# Mutating a minibinder against a Ferrovibrio DUF2867 protein

The target is a DUF2867 domain-containing protein from Ferrovibrio.

Target sequence: MPHVAPAPPDPDCTAALPGCDFADAFSVVVTRQDIDPGAAMKLAFGTPPGWVNTLMATRNAVMGRLGYKAPRIQRGFPVLRAAPGMELSGLDDAHLDFRALVRVTPEGDGRSRITLTTAVRTHNRLGRVYLAVILPFHRVIVRNLLARMARQLEAAA

Starting binder: SDDEEEEELLEIAIELNQEQIDALERMIAEGAEDDPENRADDQRILAIQKEQQRALQDRLRRLRQ

Modelled complex:
Amino acid sequence: MPHVAPAPPDPDCTAALPGCDFADAFSVVVTRQDIDPGAAMKLAFGTPPGWVNTLMATRNAVMGRLGYKAPRIQRGFPVLRAAPGMELSGLDDAHLDFRALVRVTPEGDGRSRITLTTAVRTHNRLGRVYLAVILPFHRVIVRNLLARMARQLEAAA
Amino acid sequence: SDDEEEEELLEIAIELNQEQIDALERMIAEGAEDDPENRADDQRILAIQKEQQRALQDRLRRLRQ
């Protein structure tokens, strides 16, 4: 598995969600240049493992009893802003707002570093409960999505 | 009421947390993670989730008494 490591949260992500309750970031290095951040975003979220799909479906069913409607992870998230080397996506809903930012930077020797920042702002007790429950597992999810993305990027090289 | 809302939130939290426990246990059993530090982190996360589950279940039981 590609090595996915914690990274400092990208300030452009947290600035897109003022007053966010949670932010973290993870990065992976791939042996490729000229990586489009939007393509990396689609690889990370567009081909999730089956267990992630099952978790999201269960989460949506449980949260839907209280009116929460999560996007399908396979469709990706709406793009809010794109610029050279970065893409910001996200959603707002009644319980929480979510932002994800992918940044691609050179790492030297034909390698690139891909950093995914996640930020969340909650609006009510259900949102806060949800965040607290999923927070430990969030690292497992992101680590797996980035590792799968990295393998796909290197295989296509 | 506050008690009815708390009971519903606890039920939701327990259900979400259990699904995450089950998923992480399946991942560990499949042995897909080859980085020793990440394997250790998975075990720590599982322990945290199980402790959270016990606390949530205990709180729900007390609320219903």

All structures here are computed, and every effect on binding reflects how a structure prediction model rates the interface, with nothing measured.

## E33D

With E33D in the binder's loop, the variant is less likely to bind, by the model. Glu33 forms a salt bridge with the target's Arg143, and aspartate offers the same charge with a shorter reach. The variant cannot be placed reliably on the target, so whether the bridge breaks is unknown. The starting binder remains the working design.

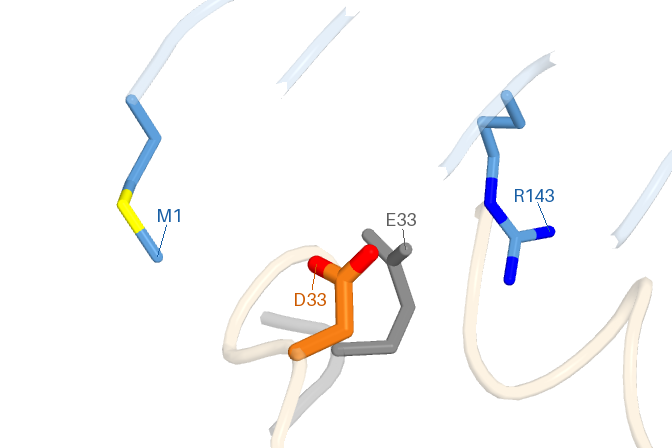
E33D beside the target's Met1 and Arg143, with the old side chain in gray, the new one in orange and target residues in blue. Throughout, dashed lines are the polar contacts of just the one model drawn; the text counts only contacts that most of the models share.

## E8M

E8M, in the first helix, brings a predicted gain. Glu8 only grazes the target's Leu66, and Met8 makes no consistent contact, so the contacts do not explain the result. Removing a charge beside a hydrophobic residue may help. Met8 enters the working design.

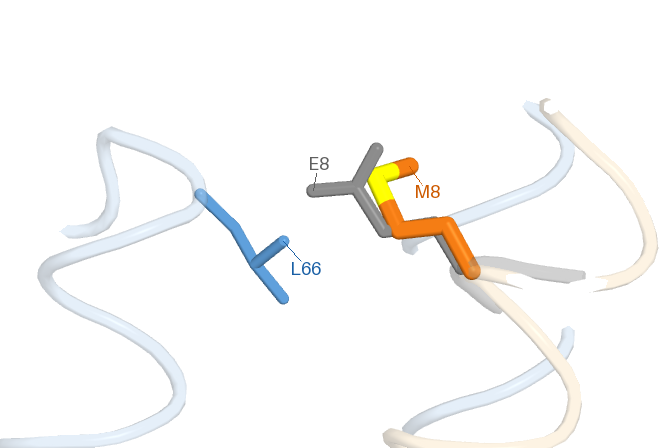
E8M with the target's Leu66.

## D41E

D41E, in the second helix, leaves the prediction essentially unchanged. Asp41 pairs with the target's Arg139 and Arg143, while the longer glutamate pairs only with Arg139. Other binder carboxylates lie near Arg143, which may make that link dispensable. Asp41 stays.

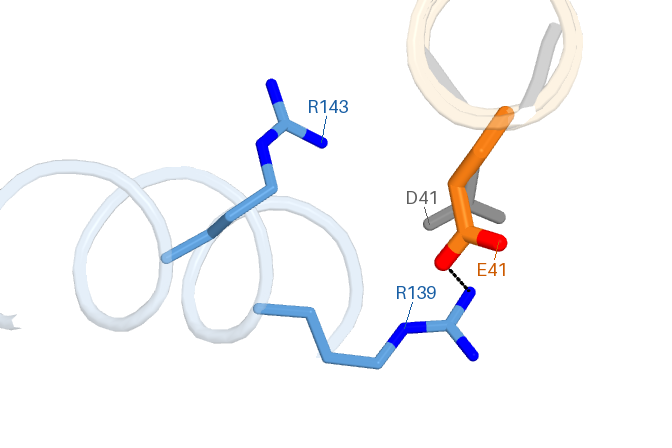
D41E with the target's Arg139 and Arg143.

## A23V

The A23V variant outperforms the working design in silico. Ala23, in the first helix, touches only the target's Leu55, whereas valine also reaches Trp51 and Phe137. Nearby, the binder's Leu16 trades the target's Val62 for Thr58. Valine's extra methyl groups probably fill space against the aromatic rings and bury more nonpolar surface. The mutation is carried forward.

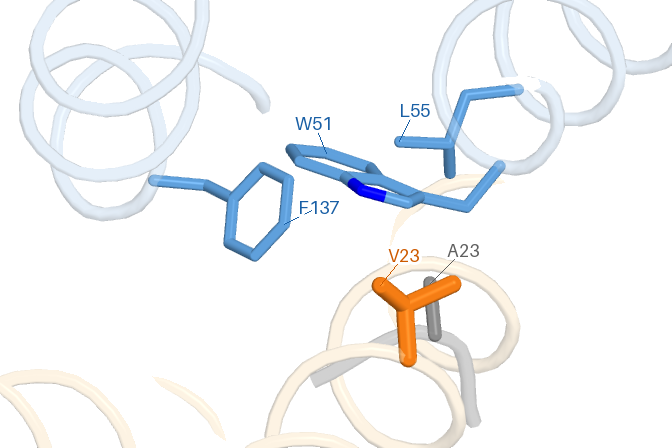
A23V with the target's Trp51, Leu55 and Phe137.

## N17W

N17W produces a large predicted loss. Asn17, in the first helix, lightly brushes the target's Val133, and with tryptophan there the model finds no convincing docking arrangement. The indole may be too bulky for the space, though no clash can be established from so uncertain a structure. Asn17 is retained.

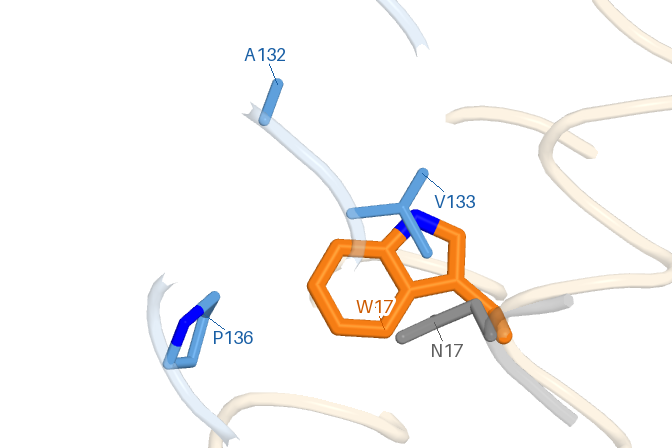
N17W with the target's Ala132, Val133 and Pro136.

## L9Q

L9Q, early in the first helix, underperforms in silico. Leu9 nestles among the target's Leu66, Arg125, Leu126 and Val129, and glutamine holds on to Leu66 alone. The salt bridge from the binder's Glu5 to Arg125 also disappears, as do contacts from its Leu16 to Thr58 and its Gln20 to Ile134. A polar amide seems a poor substitute in this largely hydrophobic patch, and the disturbance extends along the helix. Leu9 stays.

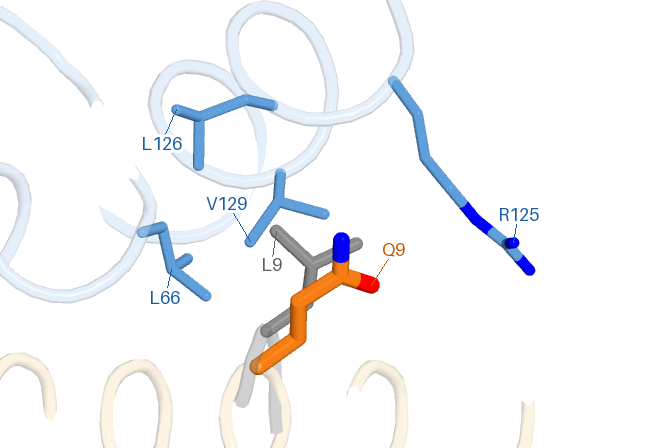
L9Q with the target's Leu66, Arg125, Leu126 and Val129.

## I45H

I45H makes the binder much less likely to bind, by the model. Ile45, in the second helix, rests against the target's Pro136 and Arg139. The histidine variant has no dependable placement from which to read new contacts. A plausible explanation is that a polar ring cannot reproduce the aliphatic fit against the proline and the arginine's hydrocarbon stem. The mutation is dropped.

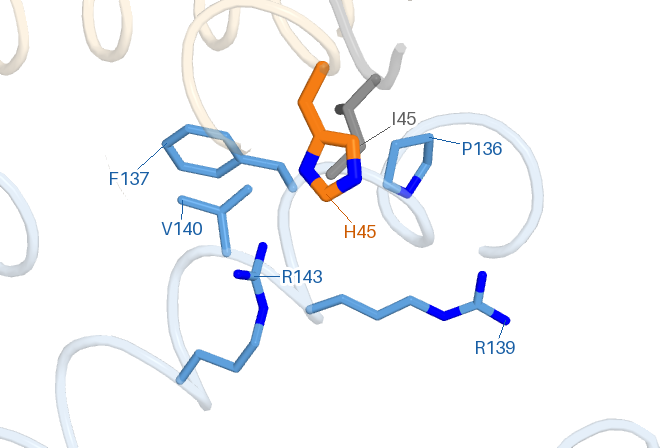
I45H with the target's Pro136, Phe137, Arg139, Val140 and Arg143.

## N38H

N38H comes out about level with the working design in silico. Asn38, in the second helix, lies against the target's Arg143. Histidine keeps that contact, hydrogen-bonds to Arg143 through its own backbone, touches the target's His3 and Val4, and hydrogen-bonds to the Val4 backbone. The binder's Asp35 also gains a hydrogen bond to His3, and its Ile45 meets Val140. Much of this involves the target's N-terminal loop, where exposed contacts may be worth little. Asn38 remains.

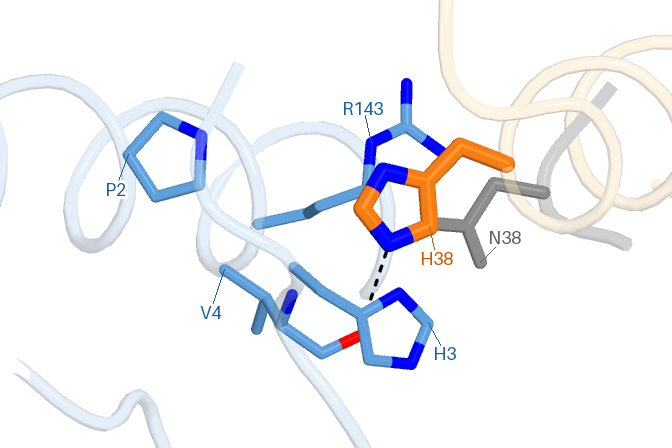
N38H with the target's Pro2, His3, Val4 and Arg143.

## E6L

For E6L, the model sees no real change in the likelihood of binding. Glutamate and leucine at this first-helix position both just skim the target's Arg125. The side chain appears too peripheral for its charge to matter, and the working design keeps Glu6.

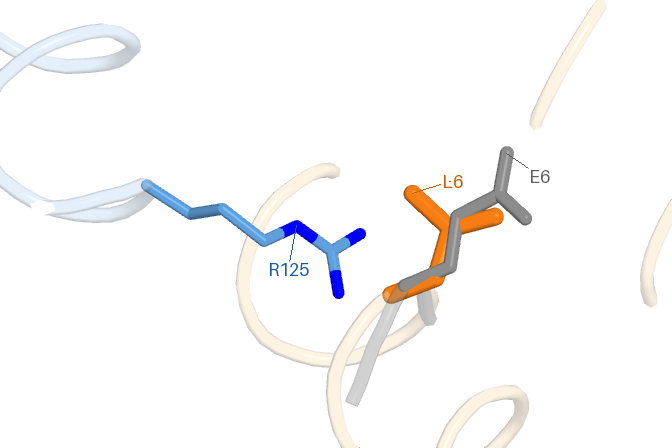
E6L with the target's Arg125.

## I12P

I12P is roughly neutral in silico. Like Ile12, proline sits against the target's Val62 and Leu66. Around it, the binder's Leu16 exchanges Thr58 for Tyr130 and Val133, its Leu9 loses Val129, and its Asp35 gains a hydrogen bond to His3. Preserved nonpolar contact may explain the tolerance. Still, proline lacks the amide hydrogen that a helix relies on, and could carry a folding cost that this outcome does not reveal. Ile12 is kept.

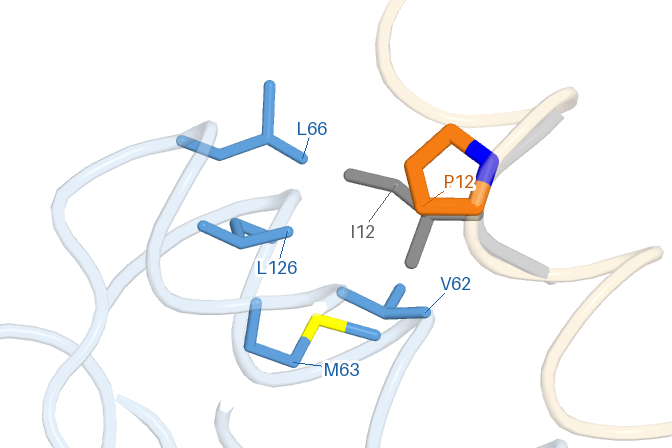
I12P with the target's Val62, Met63, Leu66 and Leu126.

## I45D

The I45D variant underperforms by a wide margin in silico. Aspartate retains the isoleucine's contacts with the target's Pro136 and Arg139, adds Val140, and forms salt bridges with Arg139 and Arg143. The binder's Glu37 and Asn38 also pick up contacts with the target's N-terminus. Meanwhile, the first helix loses contacts from Leu16, Glu19 and Val23 to the target's Thr58, Leu55 and Phe137, respectively.

Together with the histidine result, this suggests that position 45 needs a nonpolar side chain. The new salt bridges probably cannot repay the cost of stripping water from a carboxylate beside proline and valine. Ile45 stays.

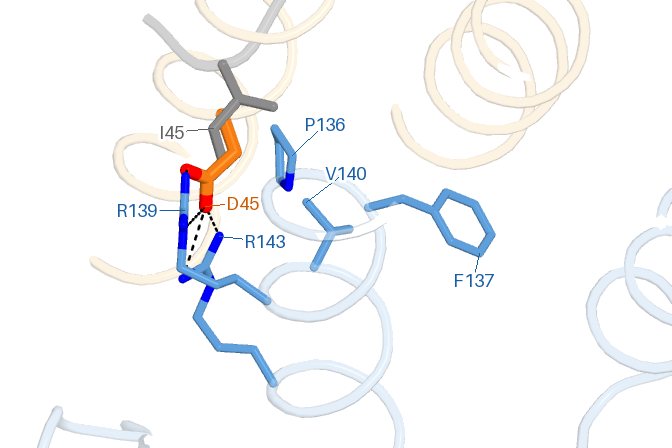
I45D with the target's Pro136, Phe137, Arg139, Val140 and Arg143.

## Q49F

A steep predicted loss follows Q49F in the second helix. Gln49 scarcely reaches the target's Pro136 and Phe137, while phenylalanine presses against both. The binder's Ile12 and Gln20 gain contacts with Leu126 and Val133, but its Leu16, Leu24 and Ile48 lose Thr58, Val140 and Pro136, respectively. The ring may act as a wedge, making its own contacts at the expense of the surrounding fit. The working design retains Gln49.

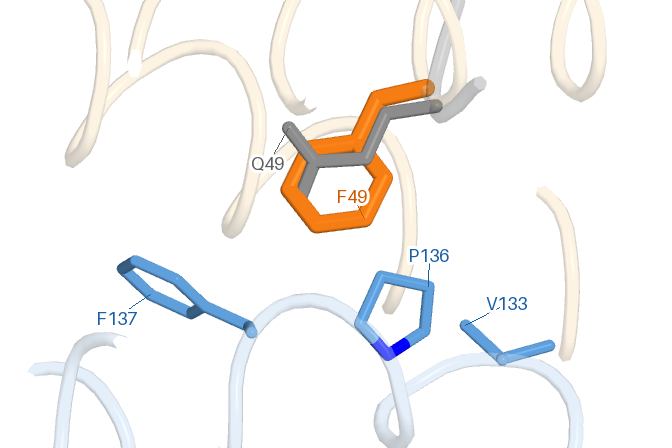
Q49F with the target's Val133, Pro136 and Phe137.

## L9D

With L9D, the binder is far less likely to bind, by the model. Leucine contacts the target's Leu66, Arg125, Leu126 and Val129, but the aspartate variant yields no trustworthy complex. Although Arg125 might look like a partner for an acid, this result and the glutamine one suggest that the patch chiefly needs hydrophobic cover. Leu9 is kept.

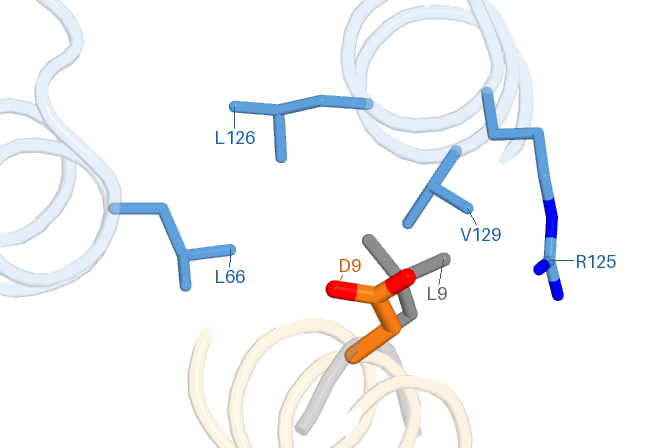
L9D, with the variant overlaid on the earlier design's pose, beside the target's Leu66, Arg125, Leu126 and Val129.

## D42Y

D42Y falls far behind the working design in silico. Asp42, in the second helix, forms a salt bridge with the target's Arg143, and the tyrosine variant cannot be docked with any certainty. The mutation removes a charge and adds a large ring at once, so either could be responsible. Asp42 stays.

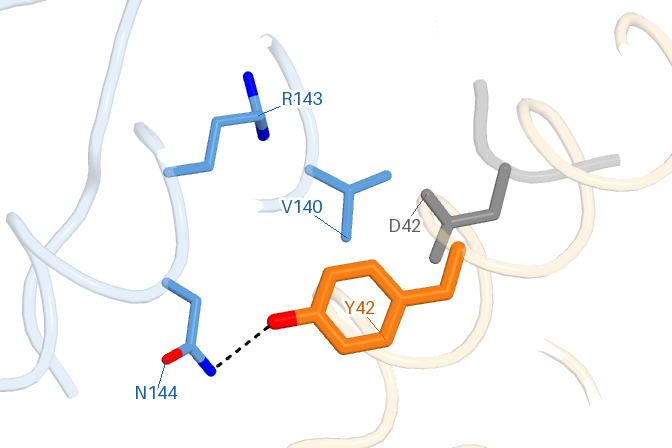
D42Y with the target's Val140, Arg143 and Asn144.

## L56Y

L56Y makes the variant more likely to bind, by the model. Leu56, late in the second helix, has no persistent partner on the target, whereas tyrosine reaches its Val133. The binder's Gln52 also gains a hydrogen bond to the backbone of the target's Ala132, and Leu16 recovers Val62. The longer aromatic side chain seems to span a gap at the interface edge, where its hydroxyl could stay in water. Tyr56 joins Met8 and Val23 in the working design.

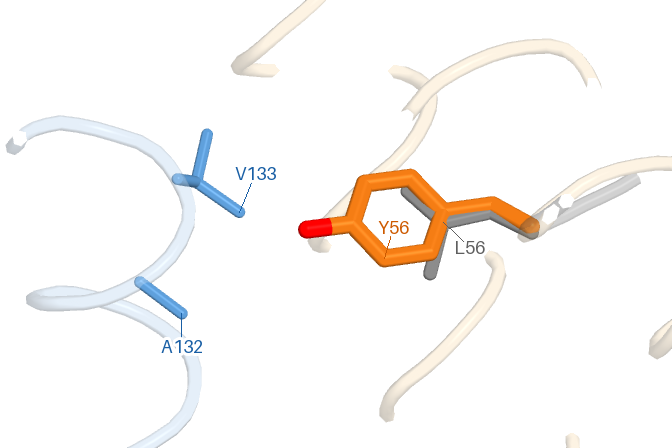
L56Y with the target's Ala132 and Val133.

## E6Q

E6Q brings neither a predicted gain nor a loss. Glutamine, like glutamate, makes only glancing contact with the target's Arg125. As with leucine, removing the charge at this position seems to matter little, and Glu6 remains.

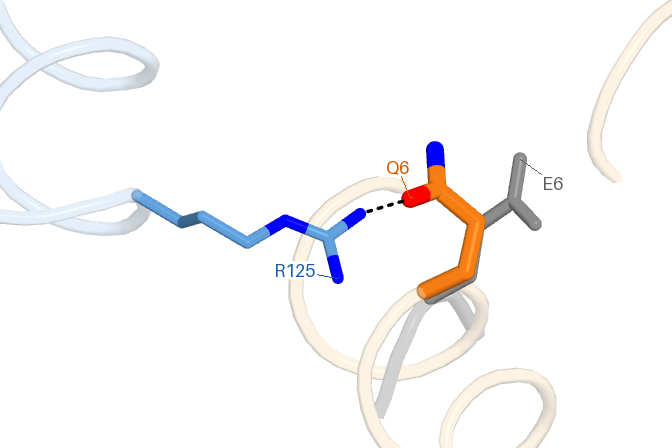
E6Q with the target's Arg125.

## E33D with Met8, Val23 and Tyr56

On this background, E33D performs about as well as the working design in silico. Aspartate preserves the loop's salt bridge to the target's Arg143, and the binder's Leu24 gains contact with Phe137. The same mutation gave a predicted loss in the starting binder, so the shorter side chain is not inherently unsuitable. The intervening mutations may together make the interface more forgiving. Glu33 is retained.

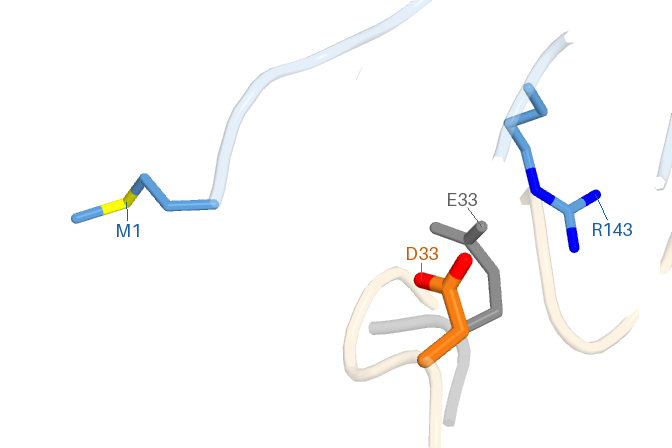
E33D with the target's Met1 and Arg143.

## L9K

L9K results in a large predicted loss. In this working design, Leu9 lies against the target's Arg125, Leu126 and Val129. Lysine gives up that packing and brings a positive charge close to Arg125. The binder's Leu16, Asn17 and Gln20 also lose their respective contacts with Thr58, Val133 and Ile134. Repulsion may contribute, but since glutamine and aspartate also underperform, the common cause is probably the missing hydrophobic side chain. Leu9 stays.

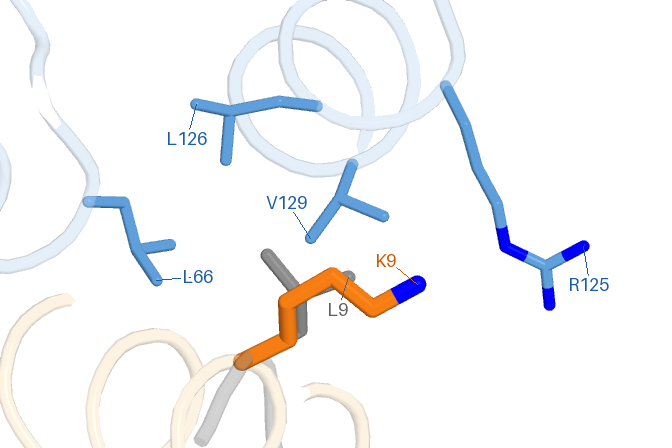
L9K with the target's Leu66, Arg125, Leu126 and Val129.

## The design with E8M, A23V and L56Y

The best design overall carries E8M, A23V and L56Y. By the model, it is far more likely to bind than the starting binder, and its interface is predicted with confidence. In this complex, Met8 does rest against the target's Leu66.

Final binder: SDDEEEEMLLEIAIELNQEQIDVLERMIAEGAEDDPENRADDQRILAIQKEQQRAYQDRLRRLRQ

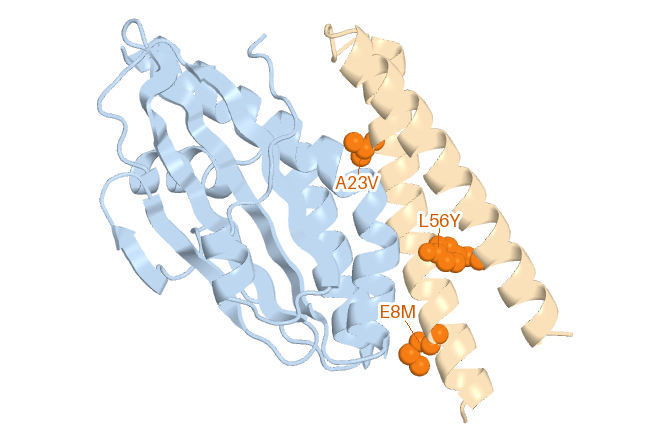
The whole final complex, with the target in pale blue, the binder in pale orange and the side chains that differ from the start as orange spheres.

## What this target wants from a binder

The predictions favor a nonpolar strip along the binder's first helix. Leu9 covers the target's Leu126 and Val129 beside Arg125, Ile12 and Leu16 gather around Val62, and Val23, Leu24 and Met27 cover Trp51, Phe137 and Val140. Valine is preferred to alanine at 23, and methionine to glutamate at 8. On the second helix, the model favors aliphatic Ile45 against the target's Pro136, and Tyr56 reaching to Val133.

Polar contacts complete the modelled interface. The binder's Glu5 and Glu15 pair with Arg125 and Arg65, while Glu33, Asp41 and Asp42 cluster around Arg143, with Asp41 also engaging Arg139. Its Gln20 and Gln52 hydrogen-bond to the target's backbone at Val133 and Ala132. Several of these positions, like Leu16, Leu24 and Met27, are never mutated, so their importance is inferred from structure alone. Position 6 tolerates both replacements tried, and position 41 accepts either acid.

The predictions argue against polar or charged side chains at 9 and 45, even when they add salt bridges, and against the bulky aromatics tried at 17, 42 and 49. Extra contacts alone do not ensure a predicted gain. The model favors added nonpolar surface where there appears to be room for it and the surrounding fit is largely preserved.